A binder for this bacterial PemK/MazF family toxin, from a type II toxin-antitoxin system, faces a mixed surface: lysines and arginines lie beside aromatic and aliphatic side chains, so charge pairing and nonpolar packing must be accommodated together. All structures and changes in binding described here come from prediction, not measurement.

Target: MQIFDPYATVAVPFPFTDRNSSKHRPAVVFSLRSFQKETGTCTCAMITSVPSAWPGDVPITDQNAAGLRVPSKIRLKSFTLDLDLIVRPRGTLAAVDKEGLKQALVTHCALETQS

Starting design, a 94-residue minibinder: GLDGYEAYESKYSGISESELKSIIRYLMKELLGYPESLIESVLSQIKNLENVDATIGEMYDKDTKELEPLSVVFESNGKKYQLEEFDVDIEEIN

A model of the two together, with the target as the first chain:
Amino acid sequence: MQIFDPYATVAVPFPFTDRNSSKHRPAVVFSLRSFQKETGTCTCAMITSVPSAWPGDVPITDQNAAGLRVPSKIRLKSFTLDLDLIVRPRGTLAAVDKEGLKQALVTHCALETQS
Amino acid sequence: GLDGYEAYESKYSGISESELKSIIRYLMKELLGYPESLIESVLSQIKNLENVDATIGEMYDKDTKELEPLSVVFESNGKKYQLEEFDVDIEEIN
């Protein structure tokens, strides 16, 4: 079972539960290695090229680091995937794109703690 | 969950090379927003085809109402080809 660093980019099947699917798409892993090891799963966000805007869309500015050769963005339509369904690694987000994803998560997810 | 998506396919039978290129150009330009240089790089890999059978793999997003093309598999003259993930390389497959 392969474990991925957070912000690794990977190819995943679509439908996401179909190991035999010939349809693949890129995604970014944003769960910690410890979580993946404990659950056998990872949390991913989709990478897409569609031109429409969606709240929290994050342009990928360093395509080569992310293993992408087409204009791409991260879309906050996340999913959980069994680790053994990941088709192959692609790359990892460069620092600027990692920071972009972090800011989108802070802005649109309940990540702040208030007491 | 993934309840917001549906898998679709579009199939074309006995089309010309020119028709295949028109379909791929539409998908790359209108649905994926790729720049023209990238589109031409992909289309230049398609040559010497006739009587093409093609299947476009697609994902429909129920929230955004968008159809996103994911792959093209096409066959001509006993050879089969794939544009996977709408990346930039067309590969011959079995």
């Amino acid at each position: 079972m392969q474990i991925f660093d957070p912000y690794a980019t990977v190819a995943v099947p679509f439908p996401f539960t179909d190991r035999n699917s010939s349809k693949h798409r890129p995604a970014v892993v944003f769960s910690l290695r410890s979580f993946q090891k404990e659950t056998g799963t990872c949390t991913c966000a989709m990478i897409t090229s569609v031109p429409s805007a969606w709240p929290g869309d994050v342009p990928i500015t360093d395509q080569n680091a992310a293993g992408l050769r087409v204009p791409s963005k991260i879309r906050l339509k996340s999913f959980t995937l069994d680790l053994d369904l990941i088709v192959r690694p692609r790359g990892t987000l460069a620092a600027v794109d990692k920071e972009g994803l972090k800011q989108a998560l802070v802005t649109h997810c309940a990540l702040e703690t208030q007491s | 969950g993934l309840d917001g998506y549906e898998a679709y396919e579009s199939k074309y039978s006995g089309i010309s090379e020119s028709e295949l290129k028109s379909i791929i150009r539409y998908l790359m330009k209108e649905l994926l927003g790729y720049p023209e240089s990238l589109i031409e790089s992909v289309l230049s890999q398609i040559k010497n085809l006739e009587n093409v059978d093609a299947t476009i793999g697609e994902m429909y997003d129920k929230d955004t109402k968008e159809l996103e093309p994911l792959s093209v598999v096409f066959e001509s003259n006993g050879k089969k080809y794939q544009l996977e993930e709408f990346d930039v390389d067309i590969e011959e497959i079995n």

Substituted residues belong to the binder and their contact partners to the target. Each candidate is built on, and compared with, the current lead, initially the starting design.

The first candidate is E6→L + A7→Y + E66→R + Q82→I. In the strands, A7 packs against target F14, E6 and Q82 make only marginal contact, and E66 touches V50, hydrogen-bonds to S52 and pairs with R75. Predicted binding is weaker. Y7 adds P15 and K23, but R66 keeps only S52; placing a positive charge near target R75 may outweigh the added packing.

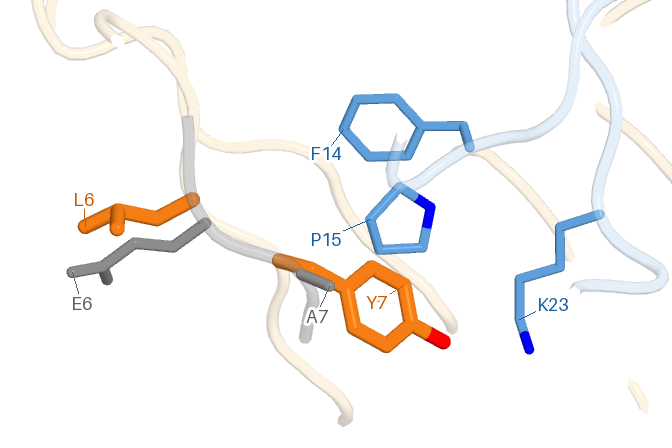
A7→Y and E6→L near target F14, P15 and K23, with old side chains gray, new ones orange and target residues blue. Throughout, dashed lines are the polar contacts of just the one model drawn; the description keeps to bonds found in a majority of the models.

Y5→W + A7→G + G57→Y alters the first two strands, where Y5 lies against F14, M46 and K77, A7 meets F14, and G57 grazes K23. The modelled interaction gets stronger, and this becomes the current lead. W5 additionally reaches F16 and Y57 rests on K23, while G7 largely releases F14. The larger rings probably bury more surface, though no substitution is isolated.

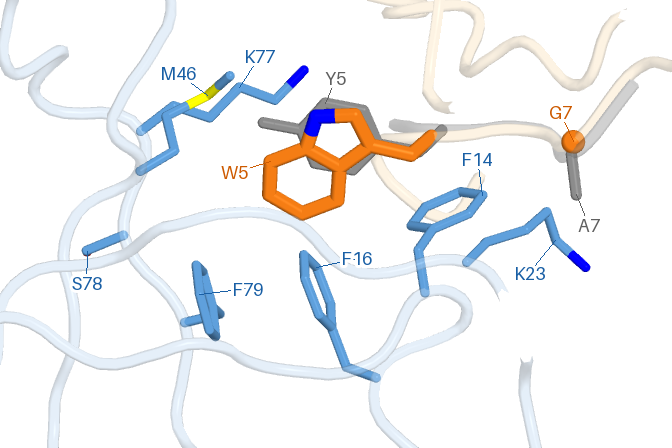
Y5→W and A7→G with target F14, F16, M46 and K77.

W5→R + E68→Y replaces that tryptophan and a third-strand glutamate that pairs with R25, hydrogen-bonds to T48 and touches V50. The result is a large predicted loss, with no reliable binding geometry. Removing both an aromatic anchor and a salt bridge is a plausible cause.

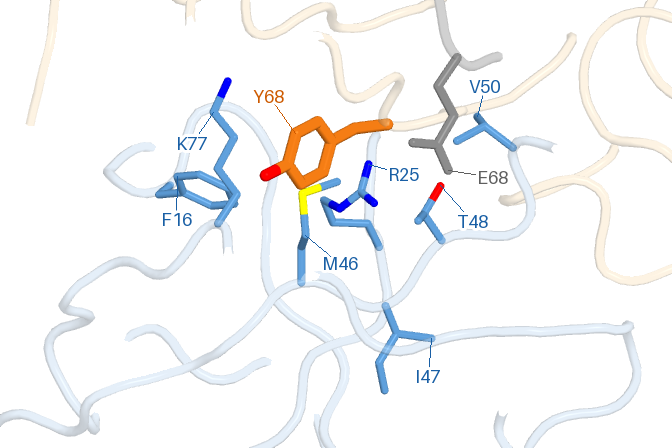
E68→Y, overlaid on the lead's pose, near target R25, T48 and V50.

In E6→Q + L31→E + E68→L + Q82→I, only E68 starts with substantial contacts, to R25, T48 and V50; helical L31 just brushes V50 and P51. Predicted binding is much weaker, and the binder's placement is uncertain. Leucine can supply neither polar interaction of E68, which may contribute.

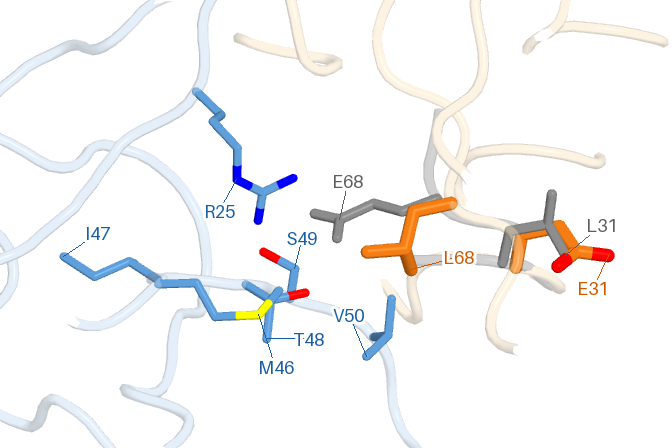
E68→L and L31→E, overlaid on the lead's pose, near target R25, T48 and V50.

D63→M + L70→V changes a loop aspartate paired with K77 and a strand leucine resting on F14 and K23. This is expected to hurt considerably. M63 scarcely reaches K77 and V70 of the binder retains only F14, suggesting costs in both charge pairing and packing.

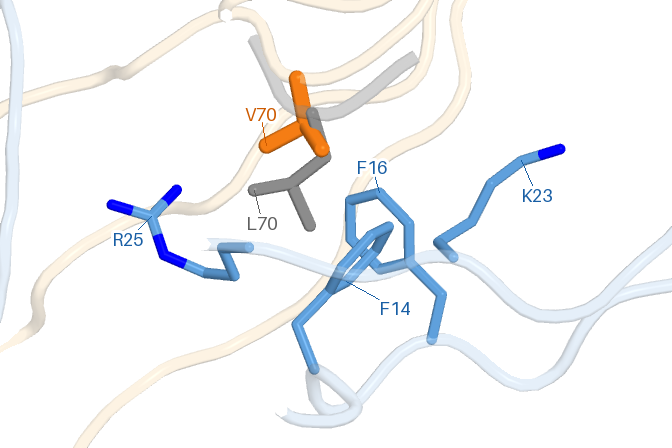
L70→V beside target F14 and K23.

Next comes P35→M + M59→Y + D61→N + E85→L. Loop residues P35 and E85 touch P71 and R25 respectively; in the second strand, M59 covers F14 and R25, and D61 pairs with K77. The modelled interaction gets far weaker, and no dependable complex emerges. Neutralizing D61 could matter, but the causes cannot be separated.

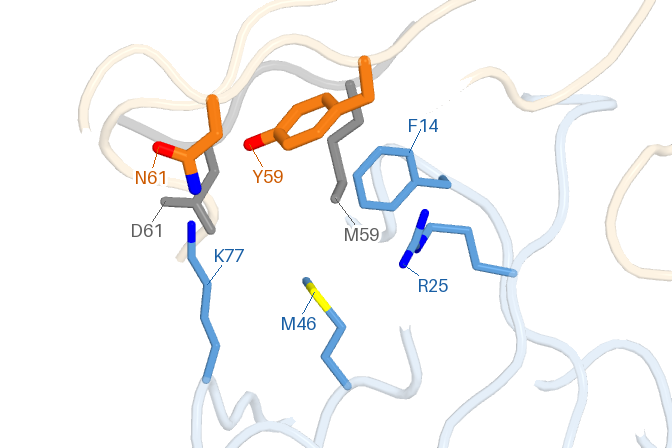
M59→Y and D61→N near target F14, R25, M46 and K77.

M59→W + D61→Q + F86→Y revisits those two strand positions and adds a loop phenylalanine that grazes target V70. It is predicted to weaken binding sharply, again leaving the geometry unresolved. Glutamine cannot form the K77 salt bridge, and tryptophan may be too bulky at 59.

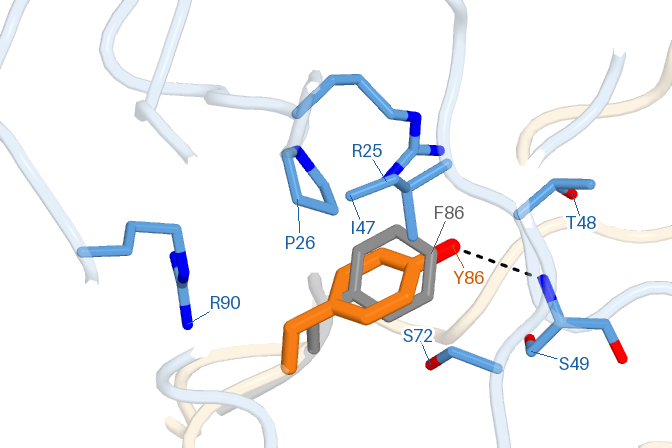
F86→Y near target P26, I47 and T48.

L38→A + F86→D replaces two residues near target V70, which L38 packs against from the second helix and F86 only skims. A large predicted loss follows. A38 has no persistent partner, and D86 touches P26. The binder probably sacrifices nonpolar cover, and perhaps some of its own internal packing.

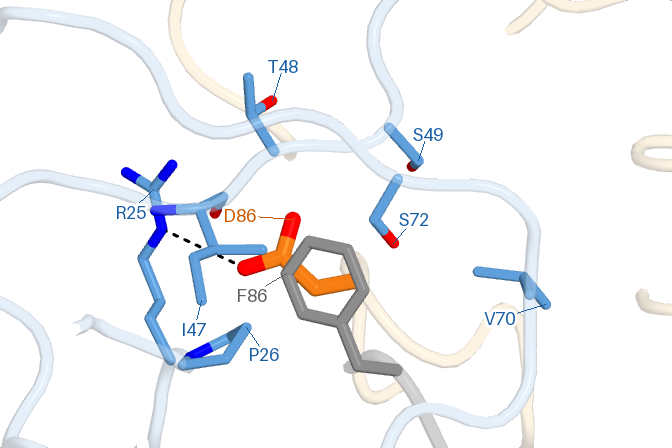
F86→D near target P26, I47 and V70.

E6→F + E68→L + L70→D + D89→Q changes the peripheral E6, the R25 partner E68, the leucine on F14 and K23, and a fifth-strand aspartate paired with R69. Predicted binding is far weaker, without a trustworthy arrangement. Two salt bridges become impossible, and a carboxylate probably suits target F14 poorly.

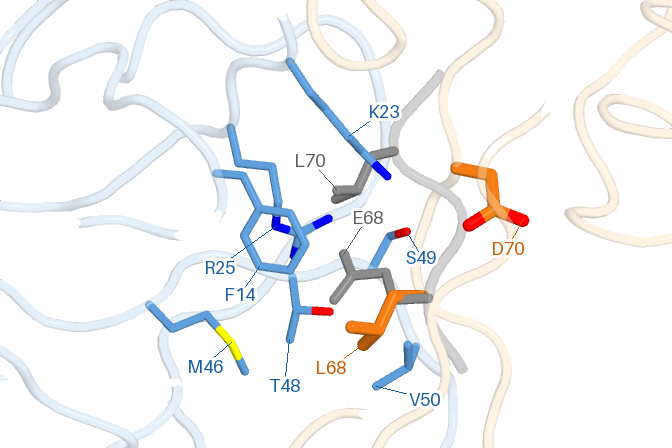
E68→L and L70→D near target F14, K23, R25 and T48.

L32→F + E68→Q + L70→I combines a helical position touching S49 with the same two third-strand positions. It is expected to hurt substantially. F32 adds V50, and I70 exchanges K23 for R25. Q68 keeps T48 and V50 but loses the R25 salt bridge, hinting that the charge itself matters.

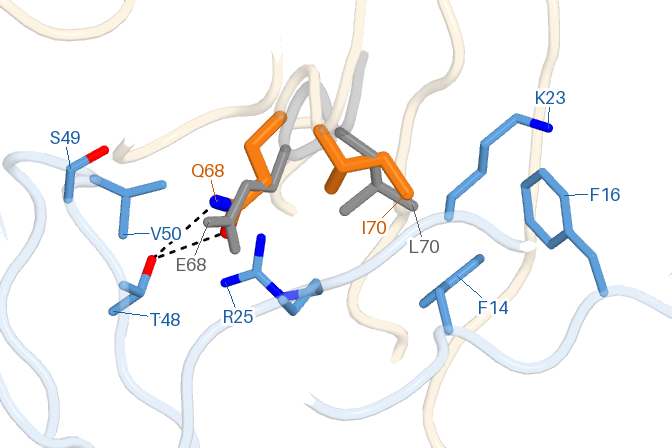
E68→Q and L70→I with target F14, R25, T48 and V50.

Y57→W + D61→W + E68→N + F86→T alters the residues that meet K23, K77, R25 and, lightly, V70. The modelled interaction gets much weaker, and the docking is uncertain. Removing two acidic partners of basic target residues is a likely factor.

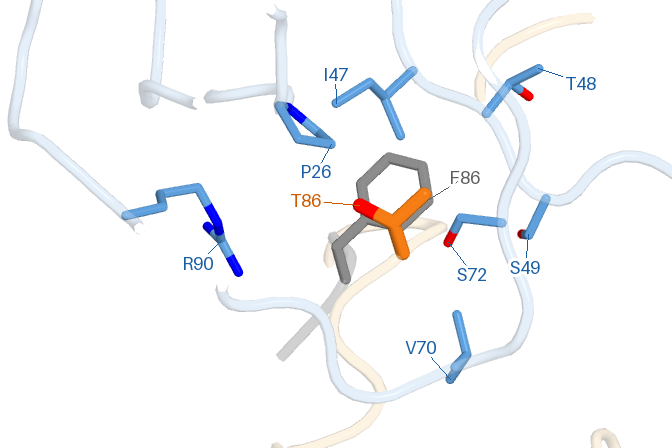
F86→T near target P26, I47 and V70.

M59→I + E68→D + F86→D replaces the methionine on F14 and R25, the glutamate bridging R25 and T48, and the phenylalanine near V70. The predicted loss is large, and no convincing complex forms in the model. Aspartate keeps the charge at 68 but may lack the reach; the other substitutions could equally be responsible.

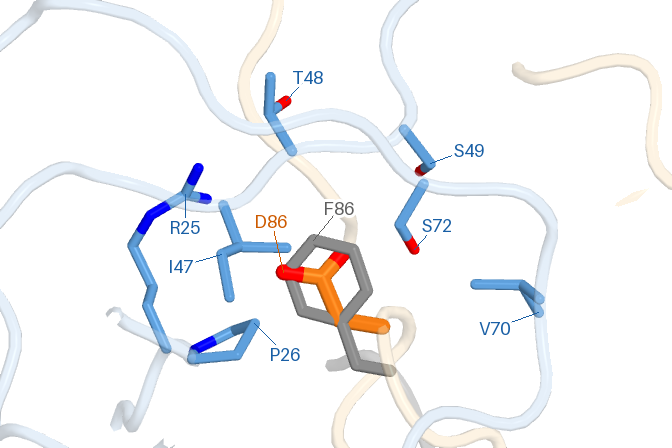
F86→D near target R25, P26, I47 and V70.

Y8→F + Q82→E concerns two strand residues with little involvement: Y8 has no lasting contact and Q82 grazes S22. It is predicted to strengthen binding and becomes the current lead. E82 forms a salt bridge with K23, a plausible source of the gain, while F8 only brushes F16. Binder G1 also gains a backbone hydrogen bond to target T80.

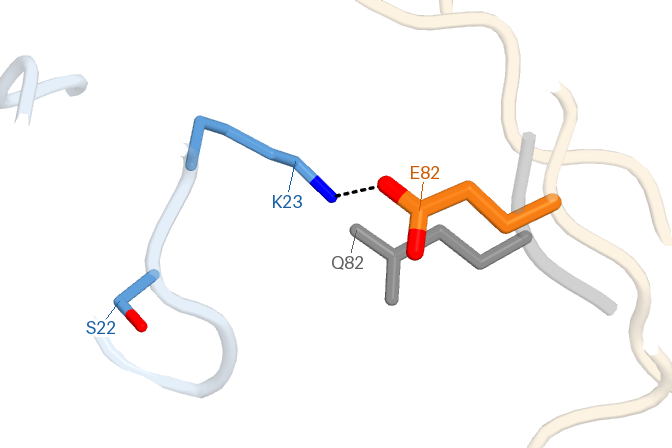
Q82→E beside target S22 and K23.

In L38→V + Y57→Q + D61→Y, L38 starts against V70 and D61 against K77, while Y57 now touches F16, D18 and K23, hydrogen-bonding to D18. Predicted binding is much weaker. Binder V38 makes only faint contact, Q57 keeps just K23, and Y61 turns to R25 and M46. These new contacts apparently cannot offset the lost packing and K77 salt bridge.

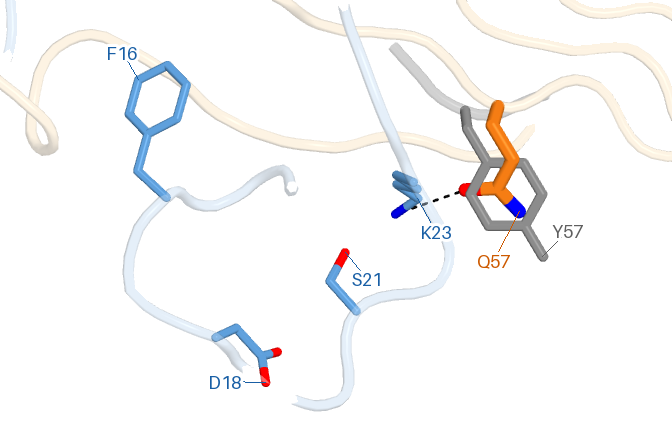
Y57→Q with target F16, D18 and K23.

E9→K + E58→F reverses a first-strand charge that touches F16 and hydrogen-bonds to T17 and the D18 backbone, and replaces a glutamate skimming F16. Predicted binding is essentially unchanged, so the current lead stays. K9 keeps F16 and pairs with D18, perhaps trading one polar interaction for another; F58 remains peripheral.

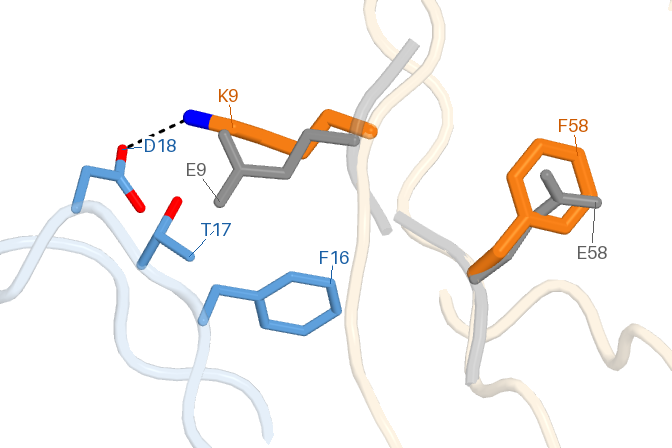
E9→K and E58→F near target F16, T17 and D18.

G4→D + E9→K + L70→F + E85→M pairs that reversal with three other substitutions. In the current lead, loop residue G4 hydrogen-bonds to K77 through its backbone, L70 touches F14, F16 and R25, and E85 pairs with R25. There is a predicted gain, and all four are carried forward. F70 spreads across F14, K23, H24 and R25, and D4 rests against K77, whereas K9 and M85 have little or no contact. The broad ring at 70 is a reasonable, but unisolated, explanation.

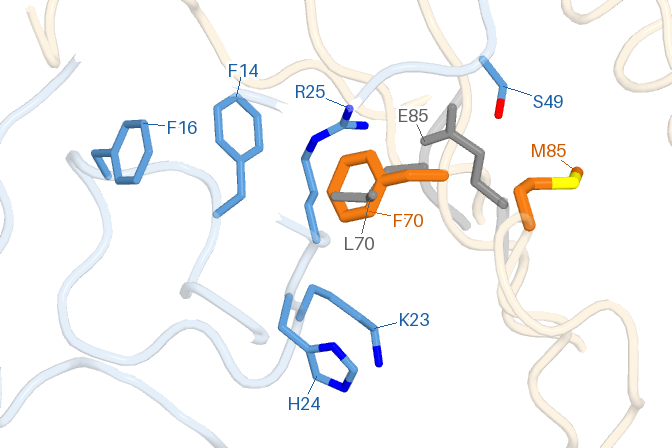
L70→F and E85→M with target F14, K23, H24 and R25.

W5→Y + L31→K + E58→F + M59→E changes two marginal positions and two central ones: W5 now contacts F14, F16, M46, K77 and F79, and M59 meets F14, R25 and M46. This is predicted to weaken binding greatly and is not retained. Y5 loses M46 and F79; E59 gains a salt bridge with R25 but also loses M46. Nonpolar packing here seems to be worth more than another ion pair.

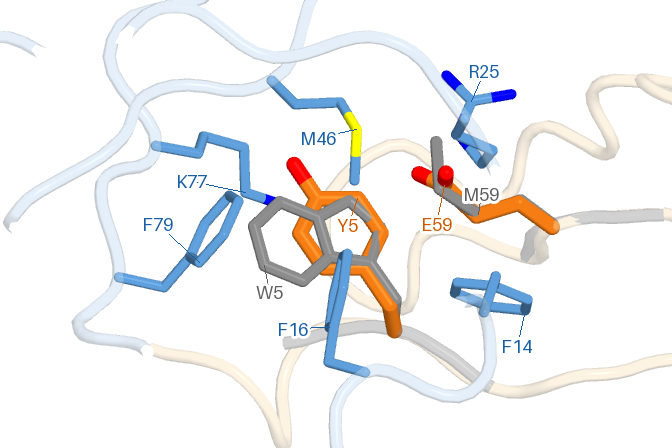
W5→Y and M59→E with target F14, R25, M46 and F79.

The best design carries G4→D + Y5→W + A7→G + Y8→F + E9→K + G57→Y + L70→F + Q82→E + E85→M. Its predicted binding is far stronger than that of the starting design, and its interface is modelled with confidence.

Final design: GLDDWEGFKSKYSGISESELKSIIRYLMKELLGYPESLIESVLSQIKNLENVDATIYEMYDKDTKELEPFSVVFESNGKKYELEMFDVDIEEIN

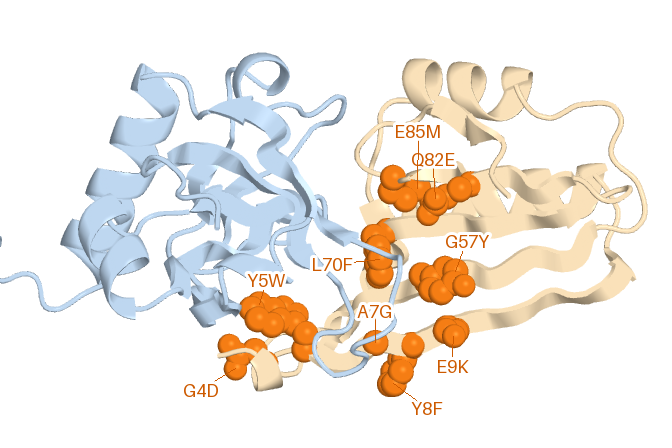
The whole final complex, with the target pale blue, the binder pale orange and side chains that differ from the start as orange spheres.

The predictions favor broad nonpolar side chains over the target's F14, F16, M46 and F79 and the neighboring stems of K23 and R25: tryptophan at binder position 5, methionine at 59, phenylalanine at 70 and tyrosine at 57. They also favor keeping binder L38 against target V70, and binder F86, which in the final model lies against target P26, I47, T48 and L68. Around this packing, carboxylates should meet the basic residues: binder D61 and D63 at K77, E66 at R75, E68 at R25 and E82 at K23.

Every candidate that replaces binder M59, D61, E68 or F86 shows a large predicted loss, although always alongside other substitutions. The models therefore argue against neutralizing, reversing or shortening the paired acids, shrinking the nonpolar anchors, or exchanging packing on target M46 for an extra charge.